Client: How does a binder grip a surface where clustered acidic side chains lie beside exposed backbone and hydrophobic patches? That is the problem at this site on protein-inosine monophosphate dehydrogenase from Gammaproteobacteria.

The target sequence, possibly a single domain, is: MRSLKIADHLVTNPITISFNATIGEAARTIIKNKVSGVIVIDEENIVRGMLSELDCLKSMLAEVYNEGEVGKAPVTAEMTSPVTSNGPDEDIISVAQNMLDQKQRRRPVIIEEGHLLGQITCRQLLSAIMAFGSK

The starting 92-residue minibinder is: SKLEKAFRKFLKKFKRELKKHMAERRGLGDTSTEITEADKAFIRAMLKEFGAILKEEAEAQGATEDIVLEIRDLHNQMENQAYRLVYEAKNQ

Computed backbone of the complex, before any changes:
Amino acid sequence: MRSLKIADHLVTNPITISFNATIGEAARTIIKNKVSGVIVIDEENIVRGMLSELDCLKSMLAEVYNEGEVGKAPVTAEMTSPVTSNGPDEDIISVAQNMLDQKQRRRPVIIEEGHLLGQITCRQLLSAIMAFGSK
Amino acid sequence: SKLEKAFRKFLKKFKRELKKHMAERRGLGDTSTEITEADKAFIRAMLKEFGAILKEEAEAQGATEDIVLEIRDLHNQMENQAYRLVYEAKNQ
């Protein structure tokens, strides 16, 4: 019985960026894929953080003001880390409440050692709850 | 694009090789629901092969910035798919 498990409702193709990447590369990835943020992973697919379009904008704008090389900062300097993550067997209602409490719109879903399995978003939670509800 | 075709073709190959890998592991008595070192070795070998395919395609098309970014995106996507598919195979 897993109709309310994270695993049944996750985004399986989250957009990611290497933790060795630059802010410029992350920004191009965000723009190309039309997303508001990316999950930062290492060479072993382990989640290291999250980086939003606003994080990129803040970093690039600071470089503009300081006459630096725009977009050359490493993503690790600007990303949110650690990031609250969930496992695939967790209950979506509990996760939804915790996401509301922490004001998160999305989270990585990870398995053993922090390997990325997917992500859960508020949109996925809304969809799941609407499908479960009697309507 | 030719890179997207290579991705889709390799994903099909990955799924076929995964079935063989899982059959071999079950034959050796491996019933773990966790990703093991043997599974990671399988994933690394497959990703190395995919990386070589992407590198060859990049040489054919030229290494523009857009091609380089697409290659990184596709490699990351294949890696994420690889871990997910192995996890699902072990937890069915």

Consultant: It has to balance charge, hydrogen bonding and packing, and this binder relies mostly on its third helix. Every structure and outcome here is a computed prediction, with no measurement behind it. Each design is compared with the parent sequence, meaning the best one so far.

Client: How would N80Q, in that third helix, change the interaction?

Consultant: It is predicted to change little. The binder's Asn80 only grazes the target. The longer glutamine hydrogen-bonds to the backbone of the target's Thr12 and Leu117 and rests against Pro14 and Leu116. Those extra contacts bring no evident advantage, so Asn80 stays.

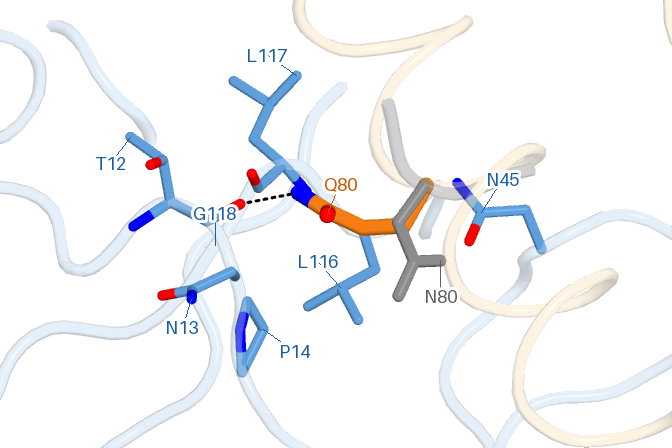
N80Q is shown near the target's Thr12, Pro14, Leu116 and Leu117, with the old side chain gray, the new one orange and target residues blue. The close-ups each come from a single predicted structure, whose polar contacts are dashed; the text goes by what most predictions agree on, which may be fewer bonds.

Client: With R72M, would the binder hold on more firmly?

Consultant: No, less firmly, according to the model. Arg72, in the binder's third helix, forms a salt bridge with Glu25 on a target helix. Methionine has no charge to sustain that pairing, a likely reason for the loss, though its own placement is uncertain. Arg72 stays.

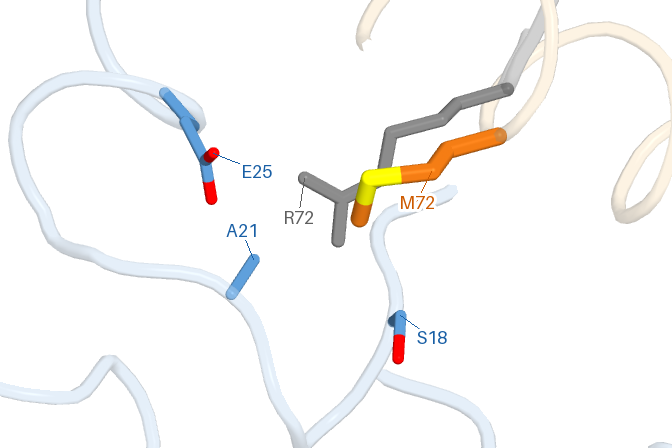
R72M is shown with the target's Ser18, Ala21 and Glu25.

Client: Is the E79K design a stronger or a weaker binder than the parent sequence?

Consultant: A far stronger one, by prediction. Glu79, in the binder's third helix, touches the target's Asn45 and bonds to its backbone. Lysine bonds instead to the backbone of Asp42 and lies against Glu43 and Asn45. A positive charge probably suits this acidic stretch much better than a negative one. Salt bridges also appear from the binder's Lys40 and Glu70 to the target's Glu44 and Lys32, respectively. E79K is carried forward.

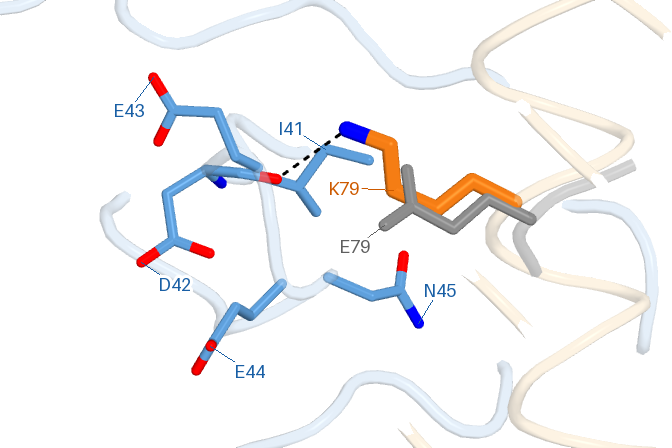
E79K is shown beside the target's Asp42, Glu43, Glu44 and Asn45.

Client: Is there any binding benefit from R72I?

Consultant: None, it is a large predicted liability. Isoleucine cannot replace the salt bridge to the target's Glu25, and its branching near the backbone may also suit a helix poorly. Without a reliable structure, that remains an inference. Arg72 is kept.

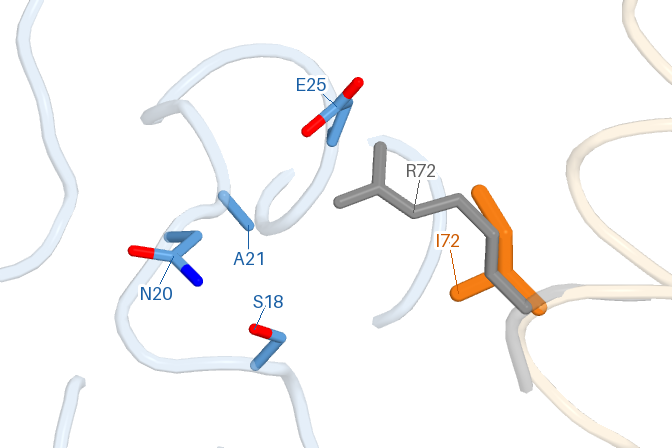
R72I is shown with the target's Ser18, Asn20, Ala21 and Glu25.

Client: Does D73Q reduce affinity?

Consultant: No, predicted affinity increases. Asp73, in the binder's third helix, hydrogen-bonds to the target's Thr29. Glutamine keeps that bond and also packs against the threonine. Its longer reach may give a closer fit, although the binder's Glu70 loses its contact and salt bridge with the target's Lys32. D73Q joins the parent sequence.

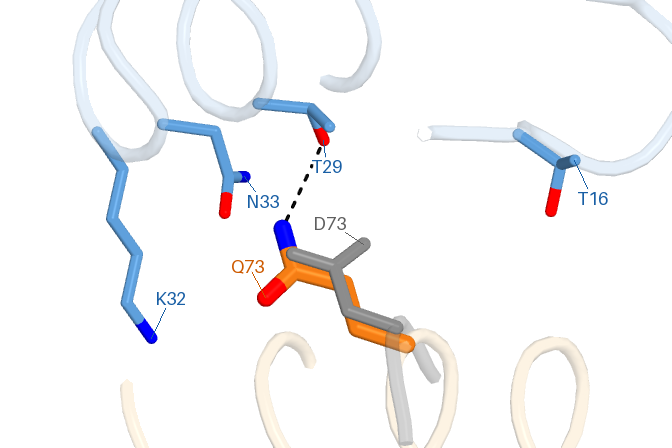
D73Q is shown among the target's Thr16, Thr29, Lys32 and Asn33.

Client: What would R44L/Q73M do to the interaction?

Consultant: The model suggests little net change. In the binder's second helix, Arg44 just brushes the target's Glu44, and leucine finds no lasting partner. Met73 gives up the hydrogen bond to the target's Thr29 but packs against Thr29 and Lys32. The binder's Glu70 regains its salt bridge, while its Tyr83 loses a bond to the target's Glu44 backbone. These changes may offset each other, and neither substitution is kept.

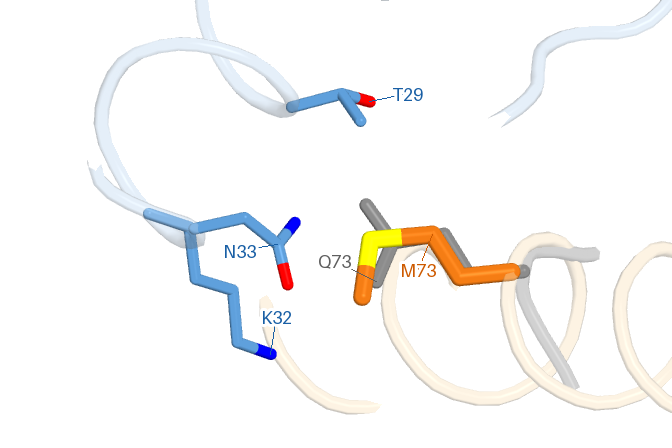
Q73M is shown with the target's Thr29, Lys32 and Asn33.

Client: Would E34K/H75F give a firmer hold?

Consultant: No, the expected hold is about as firm as before. Glu34, in a binder loop, sits against the target's like-charged Glu112. Lysine removes that mismatch and keeps the contact, but forms no salt bridge. Position 75, in the third helix, makes no lasting target contact with either side chain. The contacts do not explain why relieving the repulsion brings no gain. The parent sequence stands.

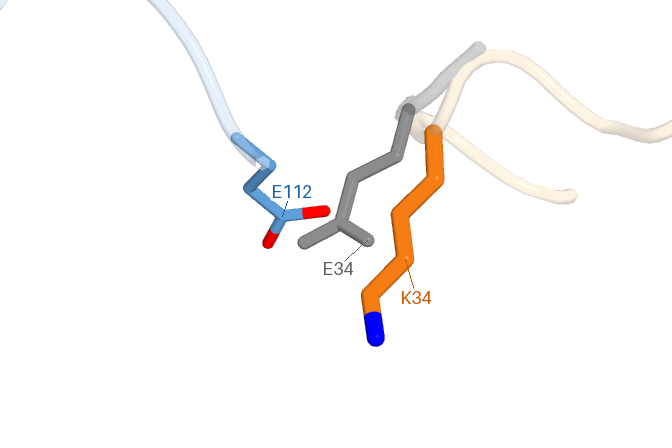
E34K is shown next to the target's Glu112.

Client: Which describes the Y87F design better, stronger or weaker?

Consultant: Neither, it is modelled as binding equivalently. Near the end of the binder's third helix, both rings lie against the target's Ile111 and Leu117. This suggests that the hydroxyl adds little on that hydrophobic patch. Tyr87 remains.

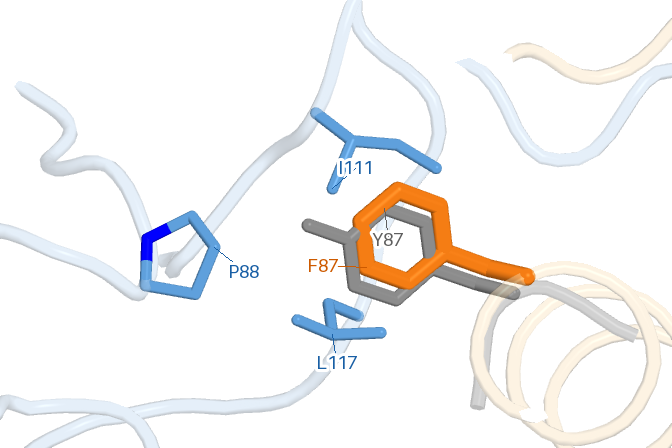
Y87F is shown with the target's Pro88, Ile111 and Leu117.

Client: Does binding gain anything from R72Y?

Consultant: No, it is a predicted liability. Tyrosine makes no persistent contact in place of the salt bridge to the target's Glu25, and the binder's Asn80 loses a bond to the target's Leu116 backbone. Methionine, isoleucine and tyrosine differ in shape yet all fall short, which points to the missing positive charge. Arg72 stays.

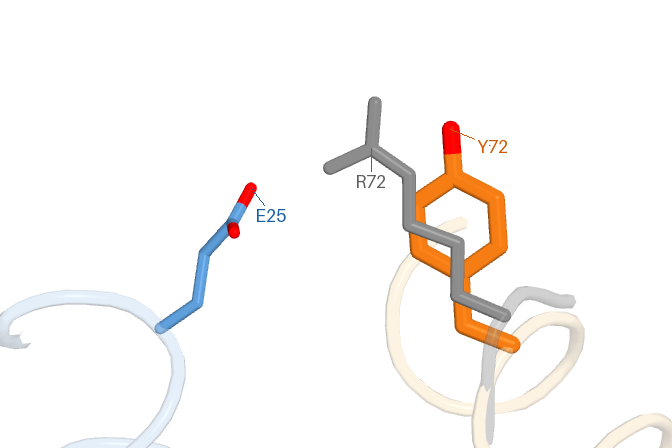
R72Y is shown beside the target's Glu25.

Client: Does the reversal K79E lower affinity?

Consultant: Yes, computed affinity falls sharply. Glutamate trades the bond to the target's Asp42 backbone for one to the Asn45 backbone and no longer touches Glu43. The binder's Tyr83 also loses its bond and packing with the target's Glu44. This supports the idea that the acidic stretch favors a positive partner, and Lys79 is retained.

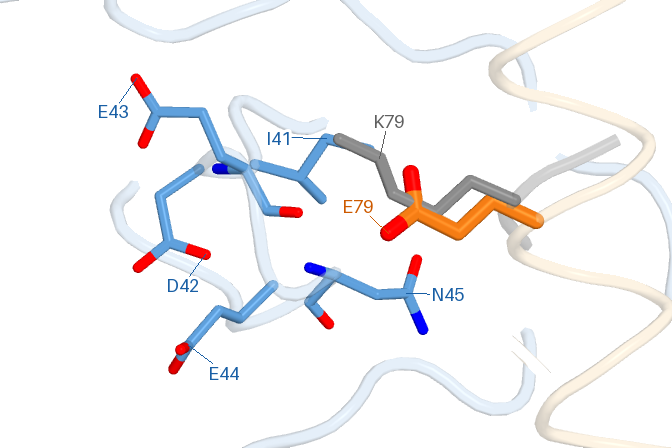
K79E is shown along the target's Ile41 through Asn45.

Client: How would I35A/N76F affect the interaction?

Consultant: It is predicted to weaken it greatly. In the binder's loop, Ile35 packs against the target's Ile111, whereas alanine makes a backbone hydrogen bond to Glu112. In the third helix, Asn76 touches the target's Ile41, and phenylalanine spreads onto Ser18 and Glu43 too.

The binder's Lys79 gains a salt bridge to the target's Glu43, but Lys79 and Tyr83 lose their bonds to the target backbone, and Lys40 loses its bridge to the target's Glu113. Lost loop packing, a bulky ring shifting its neighbors, or both could be responsible. Neither substitution is kept.

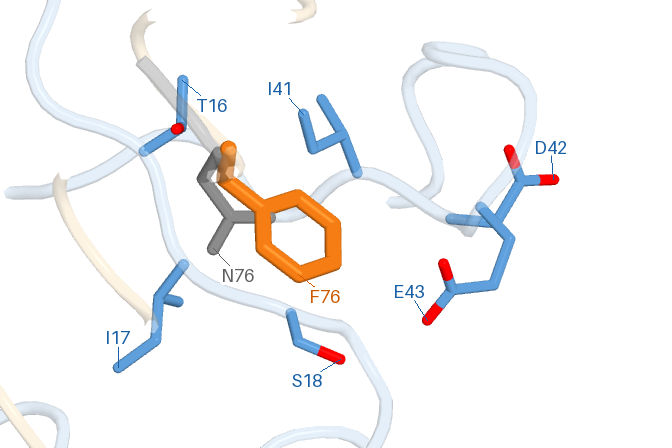
N76F is shown with the target's Ser18, Ile41, Asp42 and Glu43.

Client: Would a binder carrying K20E/K40L grip more tightly?

Consultant: No, the predicted grip is looser. Position 20, in the binder's first helix, has no stable target contact before or after. Lys40, in the second helix, pairs with the target's Glu113, while leucine merely skims His115. The lost salt bridge is the likelier cause, though the two substitutions are not separated. Both lysines stay.

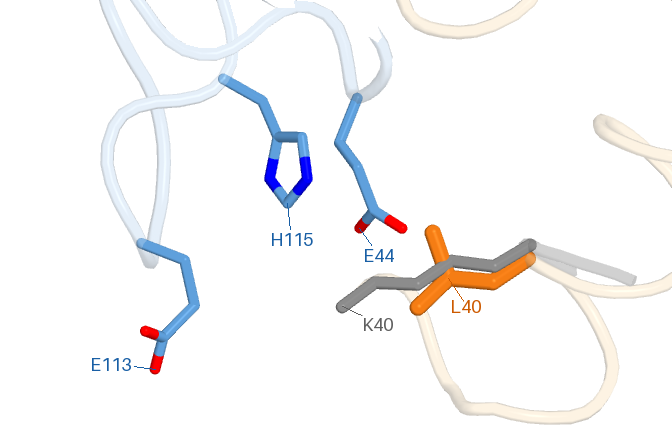
K40L is shown near the target's Glu44, Glu113 and His115.

Client: Does Y83K/Y87I make a stronger binder or a weaker one?

Consultant: A far weaker one, in the model. In the binder's third helix, Tyr83 bonds to the target's Glu44 backbone and packs against Glu44, Asn45 and His115, while Tyr87 covers the target's Ile111 and Leu117. The replacements cannot be placed reliably. Removing both rings plausibly costs a broad packing surface, but neither substitution can be blamed alone. Both tyrosines remain.

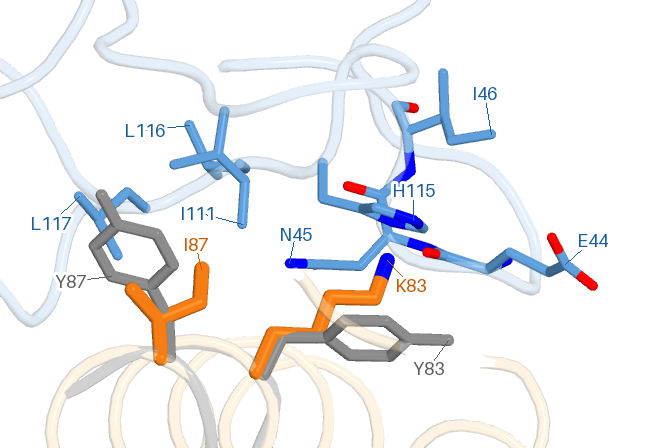
Y83K/Y87I is laid onto the parent sequence's pose, near the target's Glu44, Asn45, Ile111, His115 and Leu117.

Client: Is any benefit expected from Q81H?

Consultant: No benefit and no harm are predicted. Gln81, in the binder's third helix, bonds to the target's Thr12 backbone, whereas histidine hardly reaches Asn13. The binder's Asn80 switches its bond from the target's Leu116 backbone to that of Thr12, which may compensate. Gln81 stays.

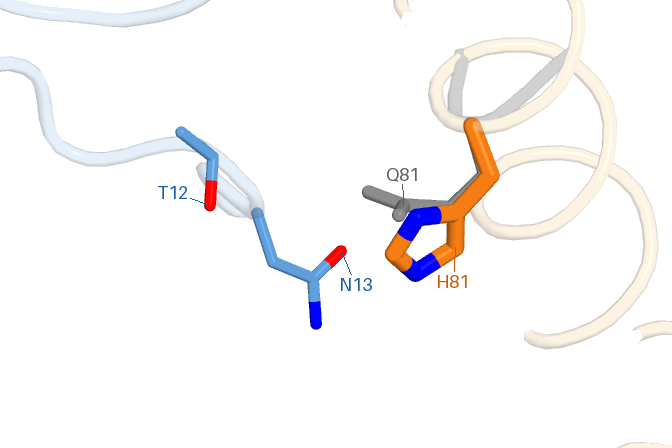
Q81H is shown with the target's Thr12 and Asn13.

Client: Does E34N/N76L cost the binder affinity?

Consultant: No, modelled affinity rises. The binder's Asn34 stays against the target's Glu112, replacing a like-charge encounter with a hydrogen bond. Leu76 keeps the contact with the target's Ile41 and adds Ile17, a natural match for an aliphatic side chain. Either or both could supply the gain, and both enter the parent sequence.

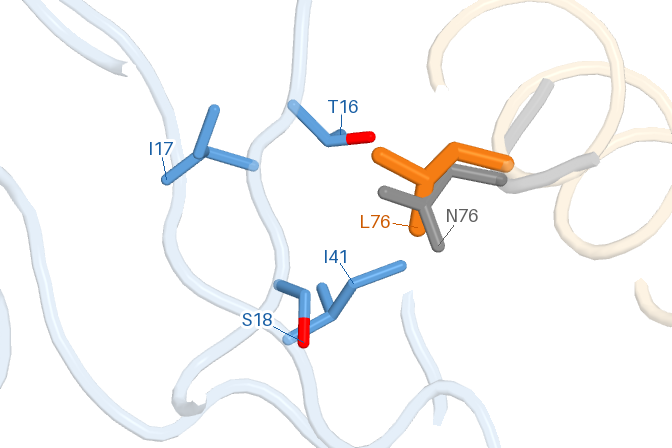
N76L is shown with the target's Thr16, Ile17, Ser18 and Ile41.

Client: How would D66E alter the interaction?

Consultant: By prediction, it likely wouldn't. Asp66, early in the binder's third helix, has only a glancing contact with the target's Lys32, and glutamate holds no steady one. The binder's Leu76 picks up the target's Ser18 without apparent benefit. Asp66 is kept.

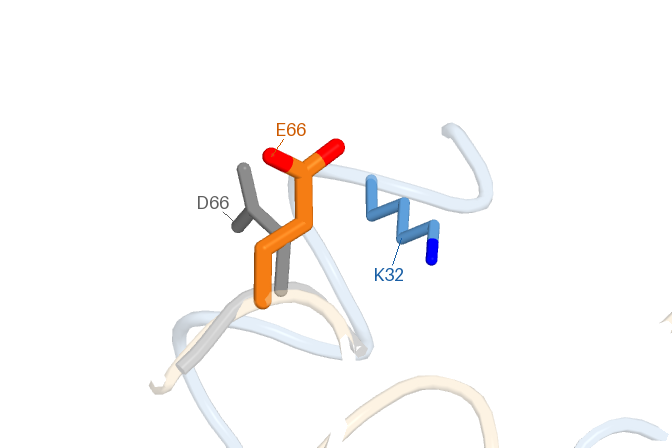
D66E is shown near the target's Lys32.

Client: With Q77H, would the hold be firmer?

Consultant: No, it is computed to be about the same. Gln77, in the binder's third helix, has no consistent target partner. Histidine leans on the target's Asn13, but that loop contact seems to add little, so Gln77 stays.

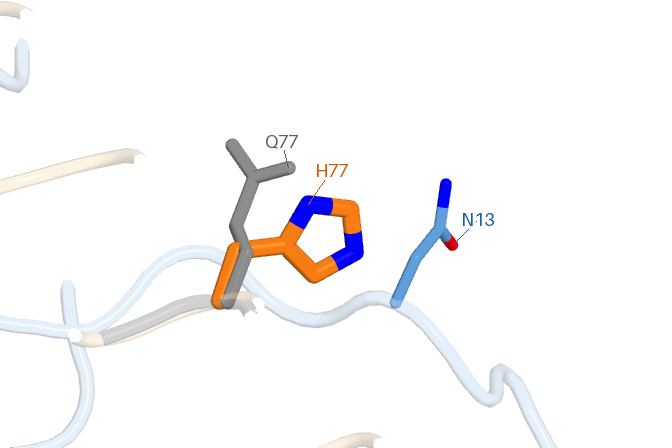
Q77H is shown beside the target's Asn13.

Client: Which design comes out best overall?

Consultant: The one carrying E34N/D73Q/N76L/E79K. Its predicted binding is far better than that of the starting design, and its interface is modelled with confidence.

Its sequence is: SKLEKAFRKFLKKFKRELKKHMAERRGLGDTSTNITEADKAFIRAMLKEFGAILKEEAEAQGATEDIVLEIRQLHLQMKNQAYRLVYEAKNQ

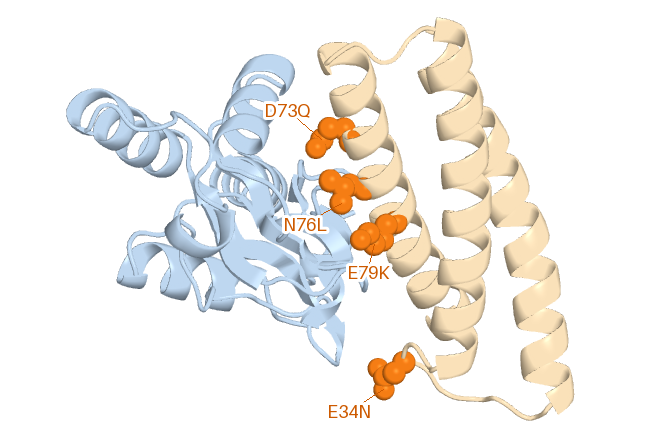
The whole final complex is shown with the target pale blue, the binder pale orange and the side chains that differ from the start as orange spheres.

Client: So what does this target want from a binder?

Consultant: The predictions favor positive side chains facing its acidic ones. The clearest case is the binder's Lys79, which bonds to the backbone of the target's Asp42 and Glu43. Arg72 pairs with the target's Glu25, and Lys40, on less direct evidence, is favored opposite the target's Glu44 and Glu113.

They also favor well-fitted packing around those charges. Glutamine at binder position 73 reaches the target's Thr29 and, in the final complex, the Thr16 backbone. Leucine at 76, against the target's Ile17 and Ile41, is favored together with a neutral asparagine at 34. The binder's Ile35, Tyr83 and an aromatic ring at 87, either tyrosine or phenylalanine, look worth preserving, although the evidence for needing them comes from paired substitutions.

The predictions argue against glutamate at 79, uncharged replacements at 72, removing both rings at 83 and 87, and combining a small residue at 35 with a bulky ring at 76. Added contacts alone, as at 77 and 80, need not improve predicted binding.